Recognition of an anti-sigma factor antagonist by a nanobody

The target is an anti-sigma factor antagonist from a Thermoleophilaceae bacterium.

Target sequence: MKLFSVEIAQRDGGIDVALSGEIDLSTIEELQERLKTPLEDDPGLIVLDLREVSFLDSSGLRLILRLNKRQEEGGGRLVLVRGGRRVARVLEVTGTDRQLEQVDDPAEIAAP

Starting nanobody: EVQLVESGGGLVQAGGSLRLSCVASGIIVADDSLAWYRQPPGNERDWVATIKGDKLSYADSVKGRFTVSRDNAKNTLYLQMNSLEPEDTATYYCWDDDSLIWGQGTLVTVSS

Predicted starting complex, target first:
């Protein structure tokens, strides 16, 4: 049984992407496929909600960093809603937490 | 105590090949999600490849030239690098997604 899920919702000027379960090599292709069409619309804001993510490997981290670079180059934003301790540790140990905009509560993210 | 020890780096001409090794202790290489990263001089660490179970993923810049493999009996991860280019010059690091530990790195210099 797969614990992975992706829920994508529209917001004014962007999208909310809520992830659940393990984000790793076994799930990364499905995640990329689900993001393909929403990303074609060049959303100005992407809110990536990691609160329900239980495991994040290097392939998942790479996807997040590529998304961030895409948004920066396009003049937009990527904002992460902080995950649990494990996910936070991944970002800390890899030094990527300094490169990524993060919030504790999605309500902190102002409407566009 | 988890330790990852890289070796096999060195000076090689463009077009040449090298094989890097990462000998692990404190983990079981067959069970973990493992990755190679590289840090070009004066730059940040970039993801190169990830292996978990039978799944592999590679950065676009190395696809077709680099191959990740493992030897479970020796608890060792490998990176076979073929058709090396000067832009492949970097310190190469082994990374374990499960324990969140870096190796100490091995330097690869590709001369033109």
């Amino acid at each position: 049984m797969k614990l992975f899920s992706v829920e994508i919702a529209q917001r004014d000027g962007g999208i909310d992407v809520a992830l659940s379960g393990e984000i790793d090599l076994s799930t990364i292709e499905e995640l990329q496929e689900r993001l393909k069409t929403p990303l074609e619309d060049d959303p100005g804001l992407i809110v990536l909600d990691l609160r329900e993510v239980s495991f994040l490997d290097s392939s998942g981290l790479r996807l997040i960093l590529r998304l961030n670079k895409r948004q920066e180059e396009g003049g937009g934003r990527l904002v992460l809603v902080r995950g649990g301790r494990r996910v936070a540790r991944v970002l800390e140990v890899t030094g990527t937490d300094r490169q990524l905009e993060q919030v504790d509560d999605p309500a902190e993210i102002a409407a566009p | 105590e988890v330790q990852l020890v890289e070796s096999g780096g060195g000076l090689v001409q463009a077009g040449g090949s090298l094989r890097l090794s990462c000998v692990a202790s404190g983990i079981i290489v067959a069970d973990d999600s493992l990755a190679w990263y590289r840090q070009p001089p004066g730059n940040e660490r970039d993801w190169v490849a990830t292996i978990k179970g039978d799944k592999l993923s590679y950065a676009d810049s190395v696809k077709g030239r680099f191959t990740v493999s493992r030897d479970n009996a020796k608890n060792t991860l490998y990176l076979q690098m073929n058709s090396l280019e000067p832009e492949d010059t970097a310190t190469y690091y082994c990374w374990d997604d499960d324990s969140l530990i870096w190796g100490q790195g091995t330097l690869v210099t590709v001369s033109s």

The site spans helices and loops, combining nonpolar side chains (Leu25, Val90, Val93) with polar and charged ones (Asp57, Ser58, Arg62, Arg86). All structures and binding outcomes here come from modeled complexes, not measurements. Numbering is sequential along each chain, not by antibody convention. Substitutions are in the nanobody, and each mutant is compared with its parent, the best design so far.

Predicted affinity decreases when lysine 55, in CDR2, is changed to serine. The lysine rests against the target's Leu25, probably using its long hydrocarbon stem, which serine lacks. The mutant cannot be placed reliably on the target.

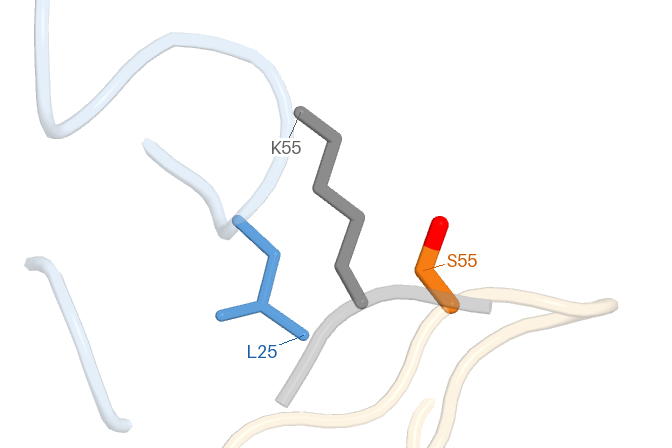
Lysine 55 to serine near Leu25, with the old side chain gray, the new one orange and target residues blue. Each close-up shows one of several predicted models, with close polar atoms joined by dashes; only those that persist from model to model count as bonds in the text.

With serine 57 of CDR2 changed to aspartate, modeled binding appears unaffected. The serine only grazes the target's Leu25 and Arg62, whereas aspartate forms a salt bridge with Arg62. The cost of stripping water from the charges may cancel the gain, and the parent is kept.

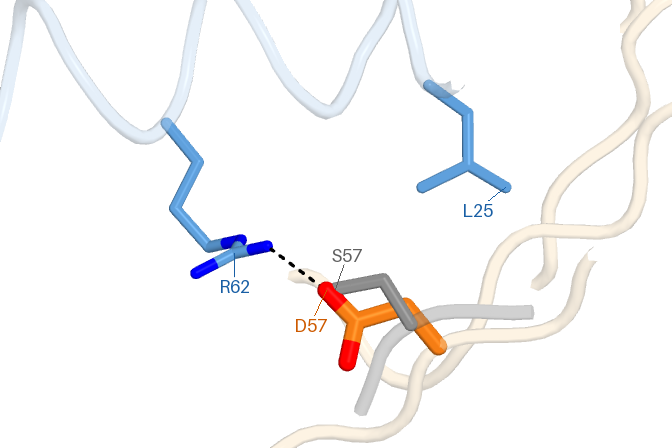
Serine 57 to aspartate, with the target's Leu25 and Arg62.

Carrying serine 33 to tyrosine in CDR1, the nanobody is predicted to bind more weakly than its parent. The serine hydrogen bonds to the target's Asp57. Tyrosine also has a hydroxyl, but on a bulky ring that may not fit, and no dependable binding mode emerges.

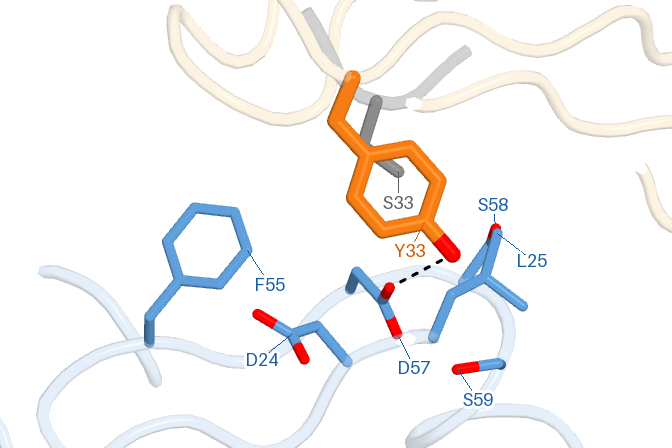
Serine 33 to tyrosine, with target residues including Leu25, Phe55 and Asp57.

Computed affinity falls when leucine 100, in CDR3, becomes lysine. The leucine lies against the target's Arg89 and Val90. The mutant's placement is uncertain, but a positive charge plausibly suits neither neighbor.

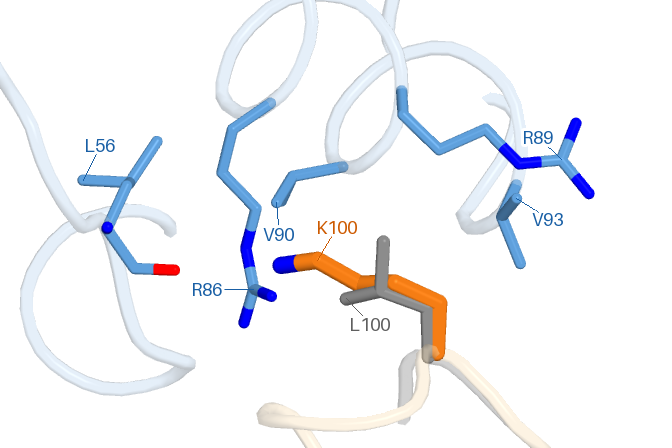
Leucine 100 to lysine, overlaid on the parent's pose, near the target's Arg86, Arg89, Val90 and Val93.

With serine 33 changed to proline, predicted binding appears diminished. Proline cannot donate a hydrogen bond to the target's Asp57, it constrains the backbone, and the resulting complex is poorly defined. Taken with tyrosine, this suggests a preference for a small polar residue.

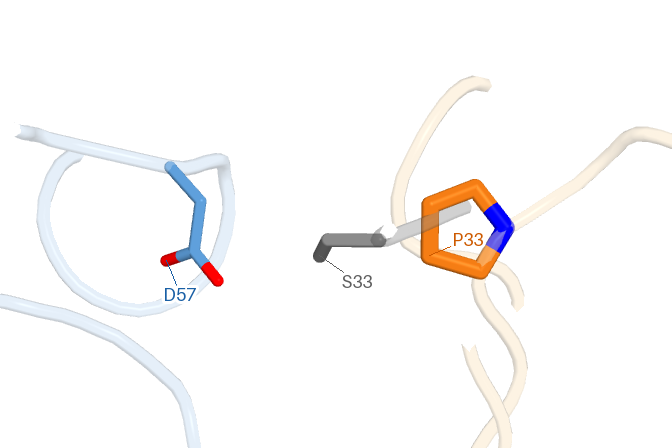
Serine 33 to proline, with the target's Asp57.

The lysine 55 to isoleucine mutant has a weaker modeled interaction than the parent. It finds no convincing orientation, although isoleucine might seem a natural partner for the target's Leu25. Lysine's reach or charge, which serine also lacks, may matter more than nonpolar character.

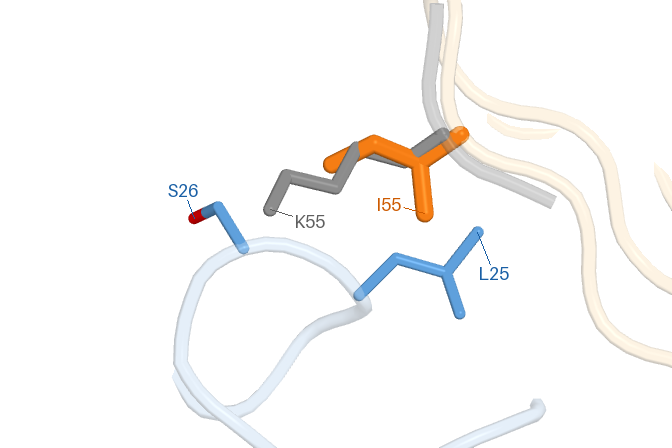
Lysine 55 to isoleucine, with the target's Leu25 and Ser26.

Expected affinity decreases on changing leucine 100 to valine. The arrangement of the complex becomes doubtful. Valine is nonpolar but shorter, and may fall short of the target's Arg89 and Val90. Together with lysine, it suggests that both shape and chemistry count here.

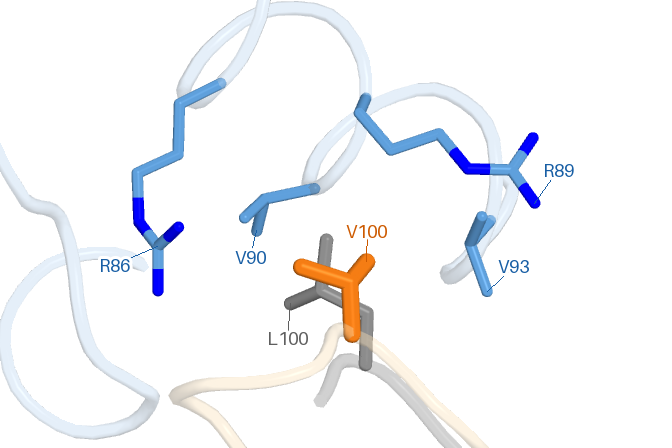
Leucine 100 to valine, near the target's Arg86, Arg89, Val90 and Val93.

With tryptophan 95 of CDR3 changed to valine, computed binding appears reduced. The broad indole ring covers the target's Val93 and Thr94. Valine probably leaves much of that surface bare, and the model offers no trustworthy fit.

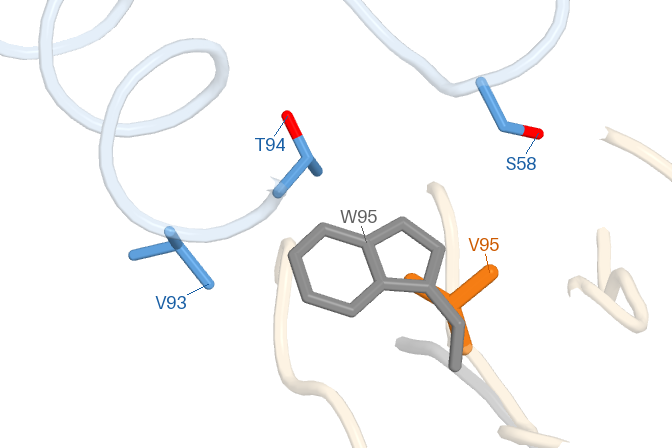
Tryptophan 95 to valine, with the target's Ser58, Val93 and Thr94.

Carrying aspartate 98 to asparagine in CDR3, the nanobody is predicted to bind far more strongly than its parent. The backbone hydrogen bond to the target's Arg86 persists, while contact with its Phe55 is lost, so the contacts do not explain the gain. Charge may: the nanobody's adjacent Asp97 lies close to the target's Asp57, and a neutral amide could ease repulsion in this acidic cluster. This mutant becomes the parent.

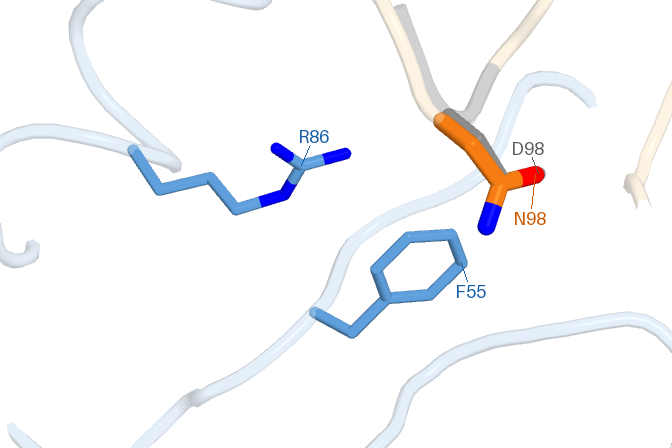
Aspartate 98 to asparagine, with the target's Phe55 and Arg86.

Relative to the new parent, predicted affinity drops sharply when tryptophan 95 becomes aspartate. No credible complex results. Like valine, aspartate is probably too small to cover the target's Val93 and Thr94, and it also brings a charge to a largely nonpolar patch.

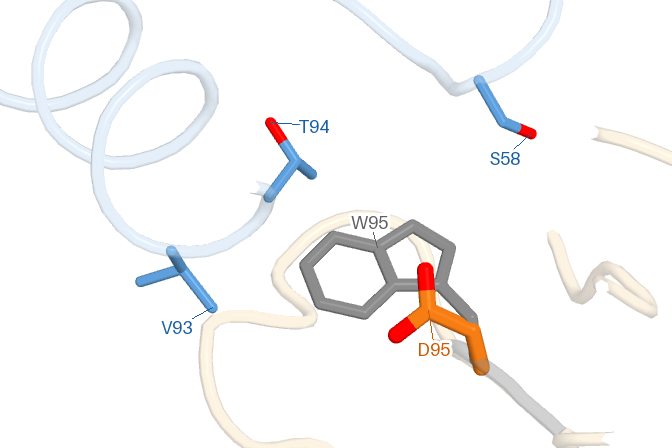
Tryptophan 95 to aspartate, overlaid on the parent's pose, with the target's Ser58, Val93 and Thr94.

With serine 57 changed to arginine, modeled binding appears enhanced. Where serine merely brushes the target's Leu25, arginine lies along Leu25 and Ile28 and hydrogen bonds to Gln32. Its long stem and polar tip seem to suit a surface that the shorter serine and aspartate leave mostly unused. The substitution is carried forward with Asn98.

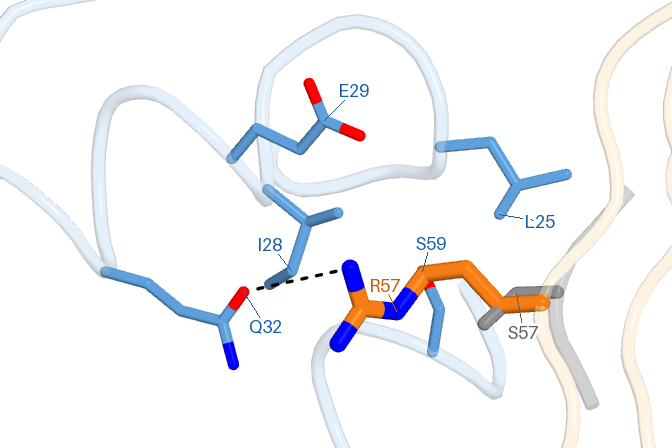
Serine 57 to arginine, with target residues including Leu25, Ile28, Glu29 and Gln32.

The threonine 50 to arginine mutant, altered in CDR2, has a far weaker computed interaction than the parent. Threonine touches the target's Leu25 and hydrogen bonds to its Ser58, pairing a methyl and a hydroxyl in little space. Arginine probably crowds this spot, though the mutant's position is unresolved.

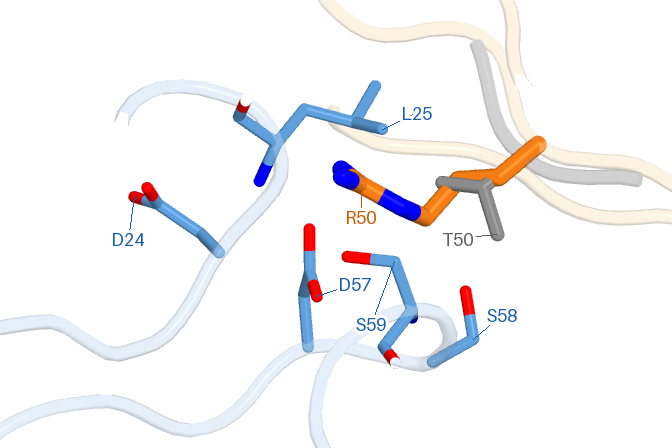
Threonine 50 to arginine, overlaid on the parent's pose, near the target's Leu25, Asp57 and Ser58.

Predicted affinity is maintained when lysine 52, in CDR2, becomes glutamate. The lysine forms a salt bridge with the target's Asp24 in the starting design, but in this parent it only skims Asp24 and Leu25, so there may be little to lose. Glutamate brings a like charge near the target's Asp24 and Asp57 without evident penalty. The parent stays.

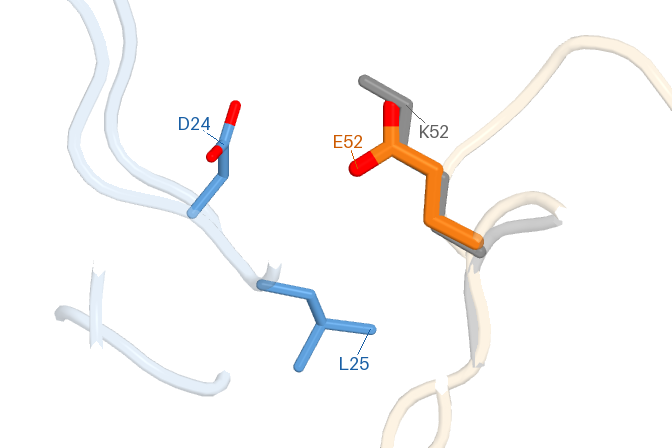
Lysine 52 to glutamate, with the target's Asp24 and Leu25.

With lysine 52 changed to histidine, computed binding appears improved. Histidine itself makes only glancing contact with the target's Leu25, but the nanobody's Arg57 gains a salt bridge with the target's Glu29. The benefit may therefore be indirect, perhaps a small shift in how CDR2 sits. His52 joins Arg57 and Asn98 in the parent.

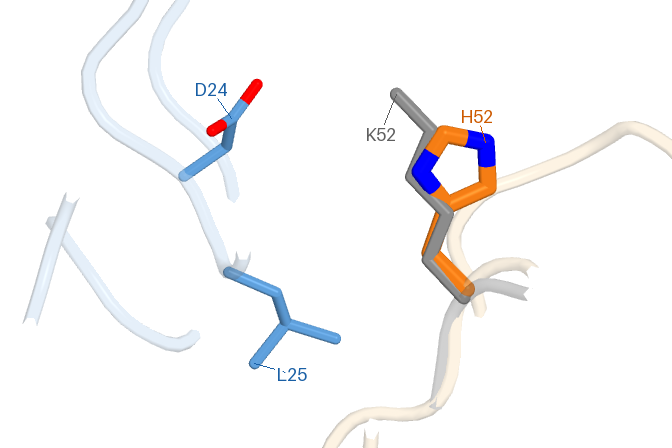
Lysine 52 to histidine, with the target's Asp24 and Leu25.

Carrying aspartate 32 to asparagine in CDR1, the nanobody is expected to bind about as well as its parent. Neither residue makes lasting contact with the target, which probably explains why the exchange that matters at position 98 does little here. It is not retained.

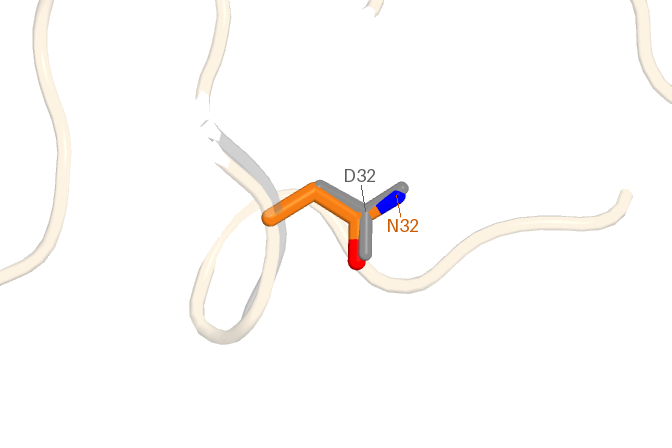
Aspartate 32 to asparagine, with no target residue close enough to be drawn.

Modeled affinity decreases greatly when arginine 57 becomes glutamate. Contact with the target's Leu25 survives, but the packing against Ile28, the salt bridge with Glu29 and the hydrogen bond to Gln32 disappear. Elsewhere, the nanobody's Ser33 regains its hydrogen bond to the target's Asp57, and Leu100 loses contact with the target's Arg86. Since aspartate is tolerated in place of serine, the drop probably reflects the loss of arginine's interactions more than the negative charge itself.

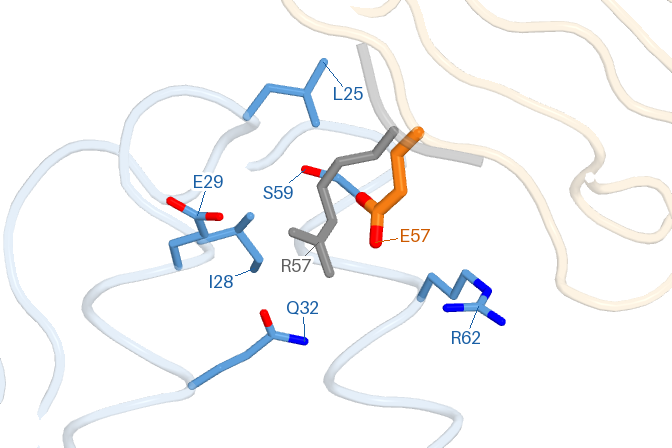
Arginine 57 to glutamate, with target residues including Leu25, Ile28, Glu29 and Gln32.

The best design carries lysine 52 to histidine, serine 57 to arginine and aspartate 98 to asparagine. It is predicted to bind far more strongly than the starting nanobody, through a confidently modeled interface.

Final nanobody: EVQLVESGGGLVQAGGSLRLSCVASGIIVADDSLAWYRQPPGNERDWVATIHGDKLRYADSVKGRFTVSRDNAKNTLYLQMNSLEPEDTATYYCWDDNSLIWGQGTLVTVSS

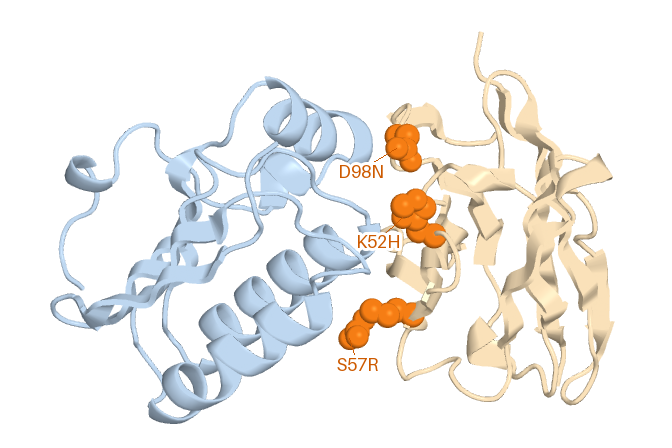
The final complex, with the target pale blue, the nanobody pale orange and the side chains that differ from the start as orange spheres.

Against this target, the predictions favor a CDR2 built around the target's Leu25: a compact threonine at 50, a long lysine at 55, and an arginine at 57 that also reaches the target's Ile28, Glu29 and Gln32. Histidine is preferred at 52, apparently indirectly. In CDR3 they favor a large aromatic at 95 over the target's Val93 and Thr94, neutral asparagine at 98, and leucine at 100 against its Arg86, Arg89 and Val90.

The nanobody's Asp97 hydrogen bonds to the target's Ser58 and, through its backbone, to Arg86. Framework residues Tyr37, Trp47 and Trp102 meet the target's Ser58, Arg62 and Val93–Thr94, respectively, though none of these four positions is tested by substitution. The predictions argue against shortening the side chains at 55, 95 or 100, adding bulk at 33 or 50, placing proline at 33, putting charge at 95, 98 or 100, and exchanging the arginine at 57 for an acidic residue.